Researcher: The target is a TauD/TfdA family dioxygenase from Streptomyces albidochromogenes: MGVLDDHFTNGTLMLVADLLGSLVGYQDEKSGALFHDVHPVRGEEHHIENSGSVAFDFHTENVHHPMRPDFLGLLCLRQDHEAVAATRLSSVRDALPLLTEDQVAELRKPQFHSLYPTSFTRNTEGPRPSAGPHPVVFGPAGRPFIRFNSHNTRAADAGGERVLRALTEALESVCRDLVLAPGDLVVLDNHVVVHGRSAFQPRYDGRDRWLRRFYSLRSTPLWAQRMMRHPRVLPAMADIRGVV

The starting minibinder is: EFVFEAINNGDIYVFNFTGLSENYLPAFLKMLRRVLSGDDDDDDDDDDDDYDYSVEDDGDRRIYRIKEKD

Computed backbone of the complex, before any changes:
Amino acid sequence: MGVLDDHFTNGTLMLVADLLGSLVGYQDEKSGALFHDVHPVRGEEHHIENSGSVAFDFHTENVHHPMRPDFLGLLCLRQDHEAVAATRLSSVRDALPLLTEDQVAELRKPQFHSLYPTSFTRNTEGPRPSAGPHPVVFGPAGRPFIRFNSHNTRAADAGGERVLRALTEALESVCRDLVLAPGDLVVLDNHVVVHGRSAFQPRYDGRDRWLRRFYSLRSTPLWAQRMMRHPRVLPAMADIRGVV
Amino acid sequence: EFVFEAINNGDIYVFNFTGLSENYLPAFLKMLRRVLSGDDDDDDDDDDDDYDYSVEDDGDRRIYRIKEKD
Repeated sequence: MGVLDDHFTNGTLMLVADLLGSLVGYQDEKSGALFHDVHPVRGEEHHIENSGSVAFDFHTENVHHPMRPDFLGLLCLRQDHEAVAATRLSSVRDALPLLTEDQVAELRKPQFHSLYPTSFTRNTEGPRPSAGPHPVVFGPAGRPFIRFNSHNTRAADAGGERVLRALTEALESVCRDLVLAPGDLVVLDNHVVVHGRSAFQPRYDGRDRWLRRFYSLRSTPLWAQRMMRHPRVLPAMADIRGVV
Repeated sequence: EFVFEAINNGDIYVFNFTGLSENYLPAFLKMLRRVLSGDDDDDDDDDDDDYDYSVEDDGDRRIYRIKEKD
């Protein structure tokens, strides 16, 4: 990488995020950090974002969260050694025309639950919590939005699970694969585009694939603002559970 | 010259920051603000004496260019 210093890079990312909304972090994720370094971590391959050899399937970022980011940014600081790992992007607006009206109607029913990722469960006991019931597809018919995670979003019954599989197939068929070069920043509308990553072979040599991630959020409700101890960091899910 | 693009009618943006120098940063942010607000007509408000702004459609991509004059 060597062409951007870290100060200029993060300053520019903050300015971009603040044009989109506001640069934010989440107390439950990376200790509230505003910028995340995403790379393979030896010994943590069971966390899919810290792996490389397993593809990361399509998802909405922070799918469980009532204030999930409106925009997600991914800056490539370094490619994988073979330069094959792709950021996979798929718009619900391209996928839904491939589904029947009945399938879309099922996706619009509040019959789905999305499990919390492990980073958001550190201060909870008992079974892994979930958000829901919620629809997977929402918004006006002419301007649909998506809330979906291939691993964590589940339906109440087999019929709902069949429609999730149909959605996944549609998203796959309209997917764009972007092999980001160093210095490339991709910004996506997190309510329209699901994203993932193709598989690659990590070497754990200090030179693996390295992305910097940020989130932008257009607005924060007053009740959440009153709970924020840091101006850009959203409260832990344990603290907001009774309010939302 | 600094170039960025919108894909899928603005659902996705791609920028490359290795080409973004300090003297292009204000022009980039000015153009990005216009793009995000929907005021990206390349004939309006591109009278910046130091930079030329242009927009080109290429299929499902819209390519934005910022070029220092001379």

Modeller: All structures and outcomes here are computed predictions, with no measurements behind them.

Researcher: I need a binder at least as good as the starting one. Does Leu32Phe clear that bar?

Modeller: Yes, it is predicted to surpass it and becomes the parent, the design that further mutations build on. In the binder's helix, Leu32 rests against target Val16 and Leu19, whereas Phe32 meets target Leu19 and Leu20. The larger ring probably covers this nonpolar helical surface better.

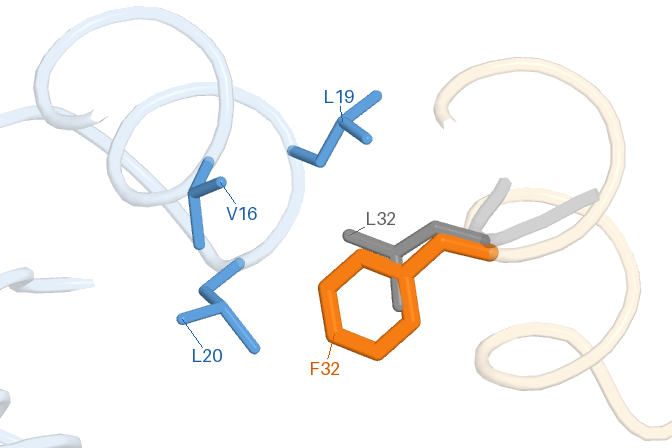
Leu32Phe, with the old side chain in gray, the new one in orange, and target Val16, Leu19 and Leu20 in blue. The close-ups each come from a single predicted structure, whose polar contacts are dashed; the text follows the consensus of the predictions, so the two can differ.

Researcher: Does Phe15Tyr/Leu20Ala/Phe28Val improve recognition of the target?

Modeller: No, predicted recognition is far worse. In the parent, strand residue Phe15 lies against target Leu185 and Val187, loop residue Leu20 grazes target Phe8 and Thr12, and helix residue Phe28 touches target Val16. The candidate cannot be placed reliably, so its contacts are unknown. A hydroxyl in a greasy site and two shortened side chains could each contribute.

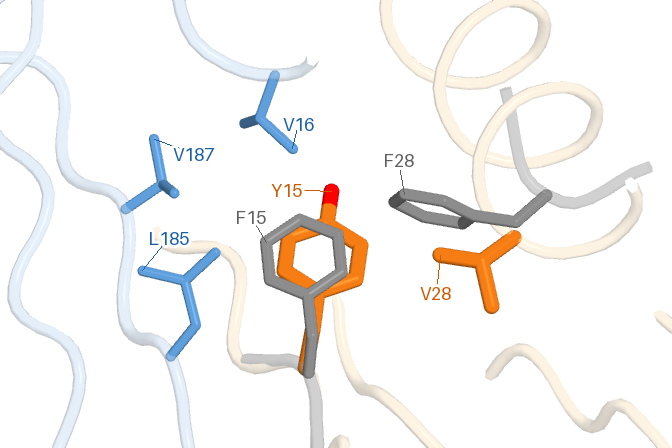
Phe15Tyr and Phe28Val, with target Val16, Leu185 and Val187.

Researcher: Does Phe17Met/Leu25His/Arg33Gln leave affinity intact?

Modeller: Yes, predicted affinity is about the same, and the parent stays. In the binder's loop, Met17 keeps the ring's contacts with target Thr12, Leu13 and Leu185 and adds Thr9 and Leu75. On the binder's helix, His25 still touches target Phe8 and gains a hydrogen bond to Thr12, while Gln33 stays against target Leu19. Binder Phe15, Glu22 and Phe28 lose some packing, which may offset those gains.

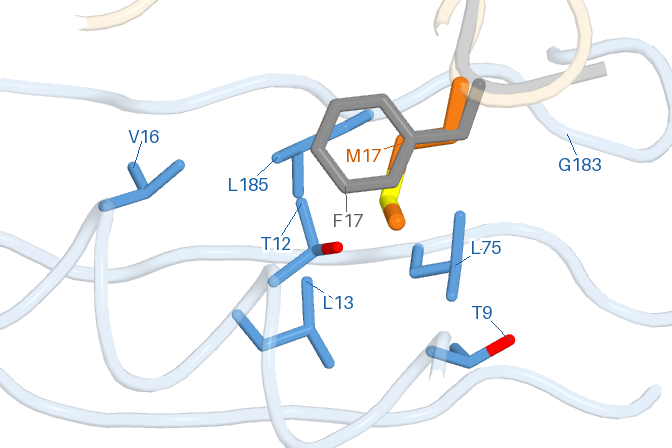
Phe17Met, with target residues including Thr9, Thr12, Leu13, Leu75 and Leu185.

Researcher: Does Asn16Asp make the binder stickier?

Modeller: No, it is modelled as about equally sticky and is set aside. Asn16, on the binder's second strand, touches target Gly183 and hydrogen-bonds to target Asp184. Aspartate gives up that bond and brings two negative charges together, apparently at little cost.

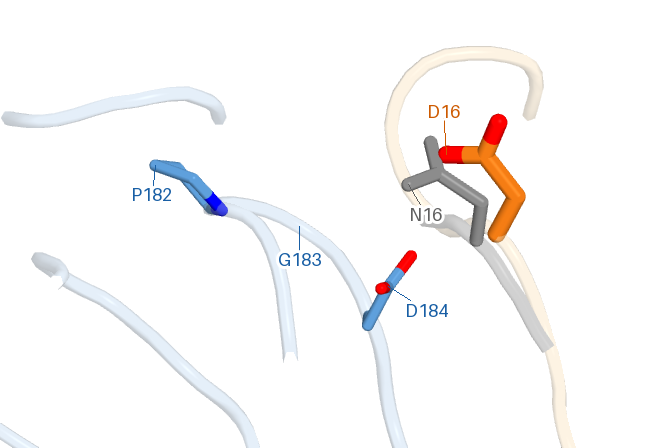
Asn16Asp, with target Pro182, Gly183 and Asp184.

Researcher: Can you tell me whether Asn8Asp damages the interface?

Modeller: Binding is expected to hold, though without a gain the parent remains. Binder loop residue Asn8 hydrogen-bonds to target Asp94 and Arg176. Aspartate forms a salt bridge with that arginine but sits near the negative Asp94, so attraction and repulsion may cancel.

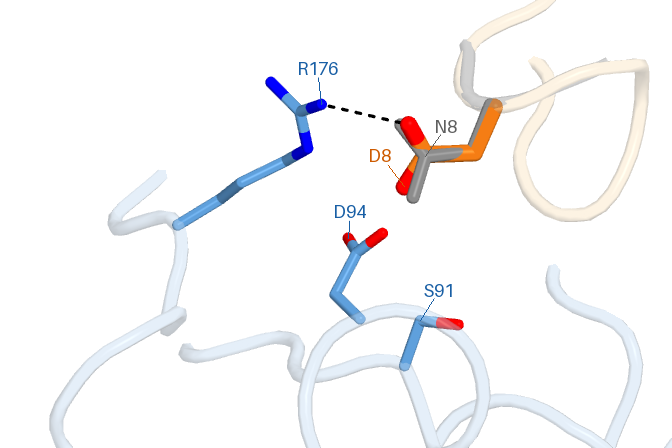
Asn8Asp, with target Ser91, Asp94 and Arg176.

Researcher: Should Asp11Trp be avoided?

Modeller: Yes, predicted binding drops sharply. Asp11, on the binder's second strand, makes a salt bridge with target Arg93 and a hydrogen bond to target Ser91. Tryptophan keeps the backbone bond to target Asp189 and leans on target Arg93 and Val192, but loses both polar side-chain interactions. Bulk seems a poor substitute for the charge pair.

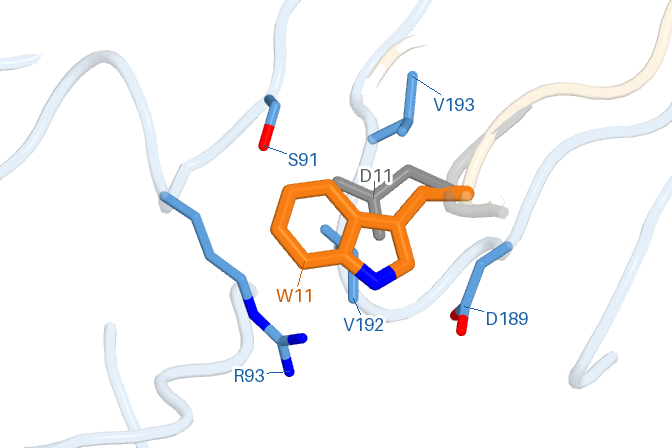
Asp11Trp, with target Ser91, Arg93, Asp189, Val192 and Val193.

Researcher: Is Asn8Asp/Asn16Asp/Phe17Leu at least as good as the parent?

Modeller: Yes, it is predicted to be better and becomes the new parent, retaining Phe32. As before, binder Asp8 pairs with target Arg176, and binder Asp16 sits near target Asp184. Leu17 keeps the loop's backbone bond to target Gly183 and its contact with Leu185, while trading target Thr12 and Leu13 for Leu75. Binder Leu20 also settles against target Phe8. Each aspartate is neutral alone, so leucine may fit this site better, but it is never tried by itself and the gain belongs to the combination.

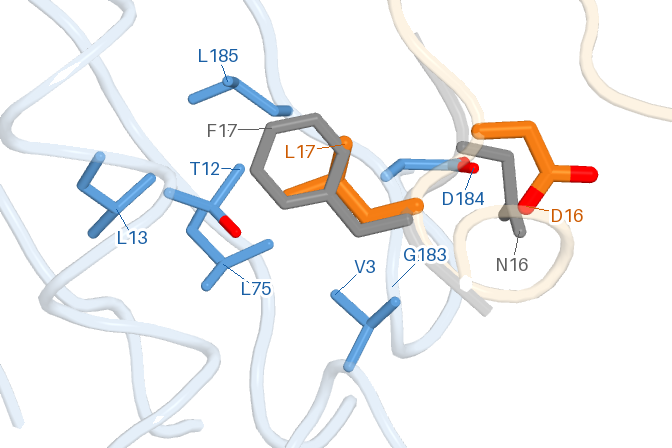
Phe17Leu and Asn16Asp, with target residues including Thr12, Leu13, Leu75, Asp184 and Leu185.

Researcher: Does Leu20Lys give the binder improved recognition?

Modeller: No, computed recognition worsens. The binder's Leu20 nestles against target Phe8 and Thr12, whereas lysine finds no lasting partner, and binder Leu17 loses touch with target Leu75. This loop position probably needs a nonpolar side chain to lie against the target's aromatic ring.

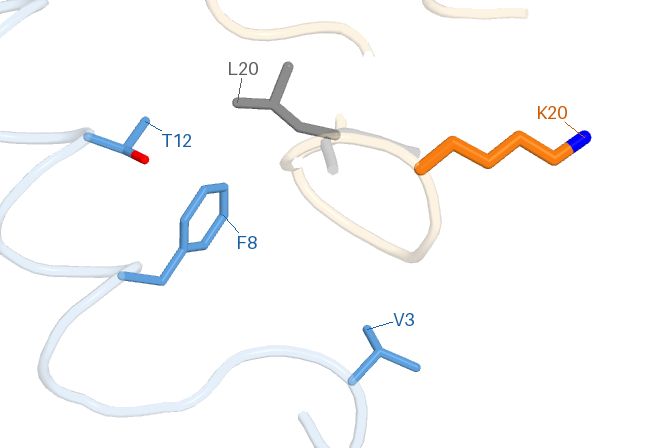
Leu20Lys, with target Val3, Phe8 and Thr12.

Researcher: Does affinity survive Ile7Met/Asp8Ser/Leu29Met?

Modeller: No, predicted affinity falls steeply. On the binder's first strand, Met7 rests on target Arg176, which isoleucine only brushes. In its helix, Met29 keeps target Leu15 and adds Leu19. However, binder Ser8 loses the salt bridge to target Arg176, and binder Asp11 loses its bridge to target Arg93. The lost charge pairs may outweigh the added packing, though no single mutation can be blamed.

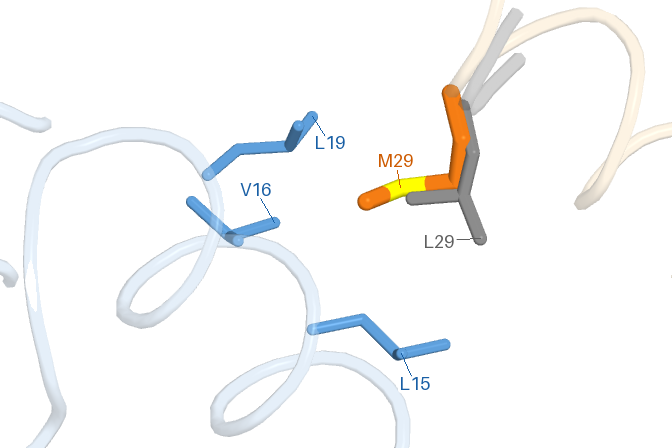
Leu29Met, with target Leu15, Val16 and Leu19.

Researcher: Is the binder stickier with Ser21Thr?

Modeller: No, it is predicted to be about as sticky, so serine stays. Either residue in this binder loop only skims target Phe8, and the extra methyl group seems to find little to hold.

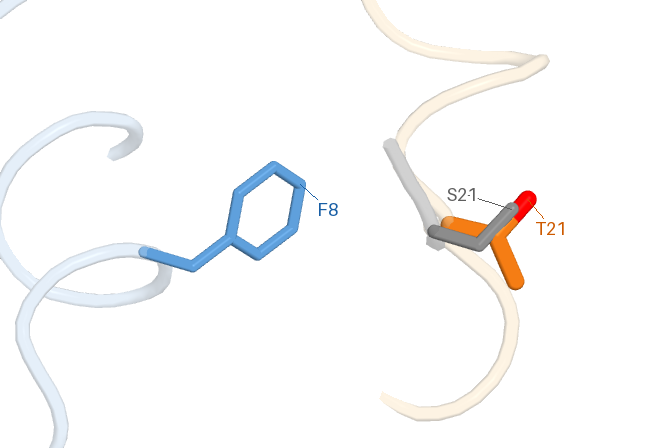
Ser21Thr, with target Phe8.

Researcher: Does Ser21Thr/Glu22Pro/Asp39Leu harm the interface?

Modeller: No, modelled binding holds level, and the parent is unchanged. Binder Thr21 again skims target Phe8, and Pro22, at the start of the binder's helix, touches that ring as glutamate does. Proline is often tolerated in a helix's first turn. Binder loop position 39 has no stable contact with either side chain.

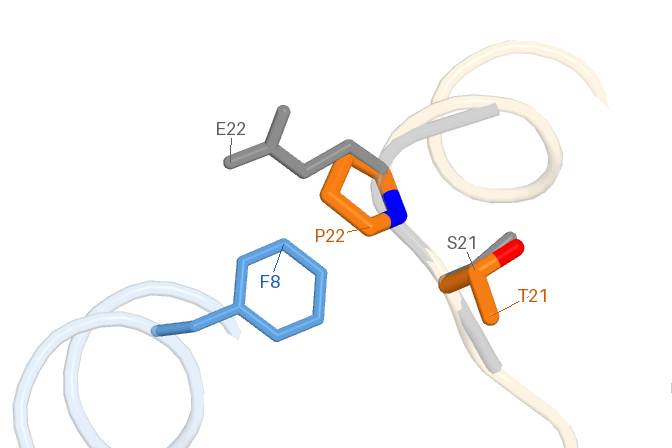
Glu22Pro and Ser21Thr, with target Phe8.

Researcher: Is Asp58Arg a mutation to avoid?

Modeller: Not necessarily; it is predicted to be neutral, though it is not carried forward. Neither residue at this spot on the binder's third strand steadily engages the target, which probably explains why reversing the charge matters so little.

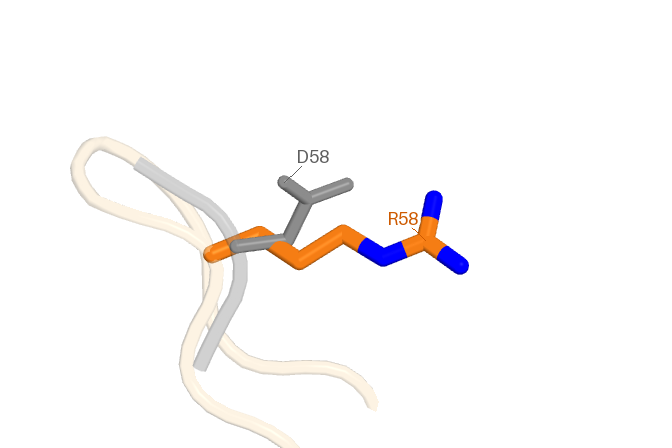
Asp58Arg, with no target residue near enough to be drawn.

Researcher: I need to match the parent or beat it. Does Asp11Ile manage that?

Modeller: No, the prediction falls far short. Binder Ile11 keeps the backbone bond to target Asp189 and removes a like-charge pairing with it, but gives up the salt bridge to target Arg93 and the contact with Val192. Together with the tryptophan candidate, this suggests that the charge pair with Arg93 is what makes aspartate valuable here.

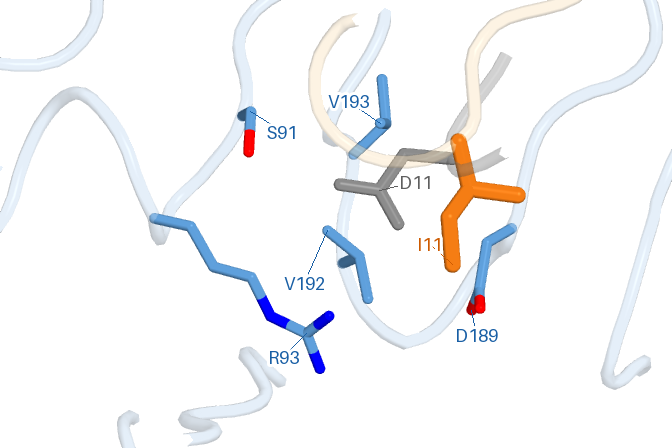
Asp11Ile, with target Ser91, Arg93, Asp189, Val192 and Val193.

Researcher: Does Ile12Gln/Leu17Phe/Glu22Tyr recognize the target better?

Modeller: No, predicted recognition is much worse. Binder Gln12 still touches target Leu89 and Val193, and binder Tyr22 still touches target Phe8. Phe17 reaches further than leucine, adding target residues such as Leu4, Thr12 and Leu13, while binder Leu20 loses target Phe8. These contacts do not readily explain so large a drop. A polar amide against nonpolar strand residues is a plausible cost, but Ile12Gln is not tested alone.

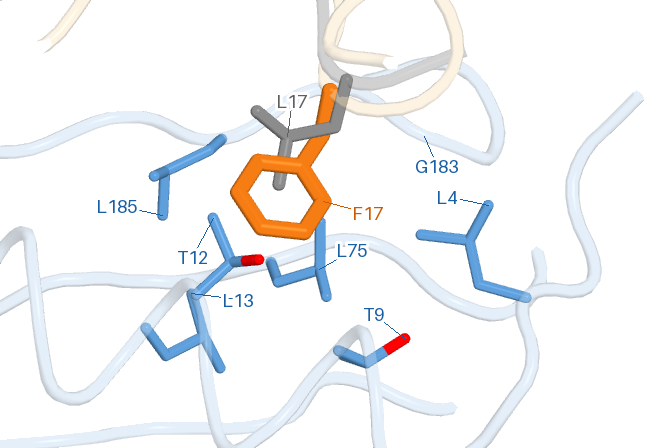
Leu17Phe, with target residues including Leu4, Thr12, Leu13, Leu75 and Leu185.

Researcher: Does Val14Leu preserve affinity?

Modeller: Yes, computed affinity is about the same, and the parent keeps valine. On the binder's second strand, Val14 lightly brushes target Leu178, Leu185 and Val186. Leucine sits more firmly against Leu178 and Val186, but that packing appears to add little.

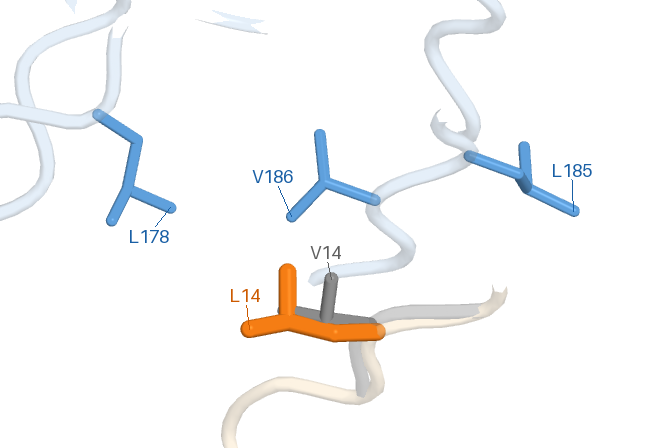
Val14Leu, with target Leu178, Leu185 and Val186.

Researcher: Does Tyr13Ile make the binder stickier to the target?

Modeller: No, it is predicted to be less sticky. Tyr13, on the binder's second strand, shares a backbone hydrogen bond with target Val187, whereas isoleucine only grazes that target strand. The binder shifts: its Phe4 now meets target Leu20 and Phe71, and its Asp11 loses the links to target Arg93 and Asp189. Isoleucine could make the same backbone bond, so the contacts leave the cause unclear; tyrosine may help hold the strand in place.

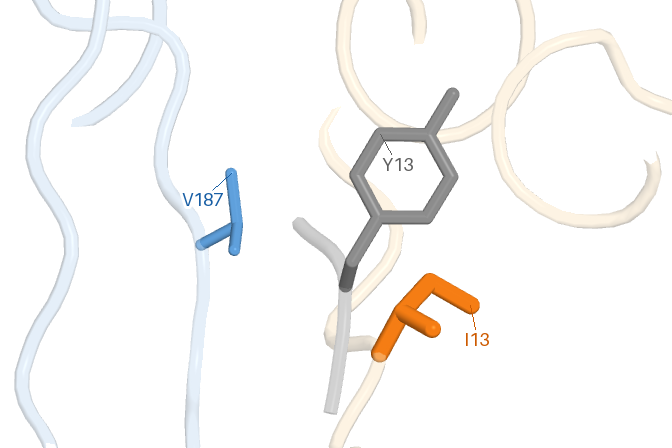
Tyr13Ile, with target Val187.

Researcher: Which design comes out best overall?

Modeller: The one carrying Asn8Asp/Asn16Asp/Phe17Leu/Leu32Phe, which has a confidently modelled interface and is predicted to bind far better than the start: EFVFEAIDNGDIYVFDLTGLSENYLPAFLKMFRRVLSGDDDDDDDDDDDDYDYSVEDDGDRRIYRIKEKD

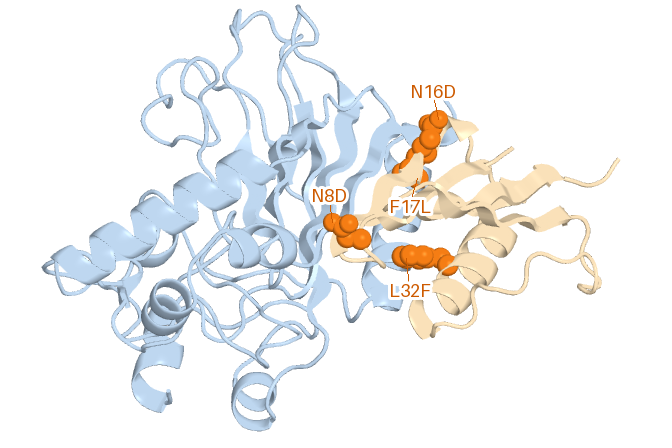
The whole final complex, with the target in pale blue, the binder in pale orange, and side chains that differ from the start as orange spheres.

Researcher: What does this target want from a binder?

Modeller: The predictions favor a strand that pairs with the target's own, with backbone bonds from binder positions 11, 13, 15 and 17 to target Asp189, Val187, Leu185 and Gly183. The clearest side-chain preference is aspartate at binder position 11, facing target Arg93, and tyrosine is favored over isoleucine at 13. Binder Ile12 and Phe15 supply nonpolar packing along the strand, although they are only ever changed alongside other residues.

They also favor hydrophobic cover for the target's helical patch, with binder Leu20 near target Phe8 and binder Phe32 on target Leu19, flanked by the binder's Leu25, Phe28, Leu29 and Leu36. Binder Leu17 is favored in combination with Asp8 and Asp16, and either asparagine or aspartate at position 8 can engage target Arg176.

The changes to avoid are a nonpolar residue at binder position 11, isoleucine at 13 and lysine at 20. Combinations that shrink the nonpolar side chains or add polarity at 12 or 15 also look risky. Binder positions 14, 21, 22, 39 and 58 tolerate the mutations tried without benefit, and extra contacts alone do not reliably improve predicted binding.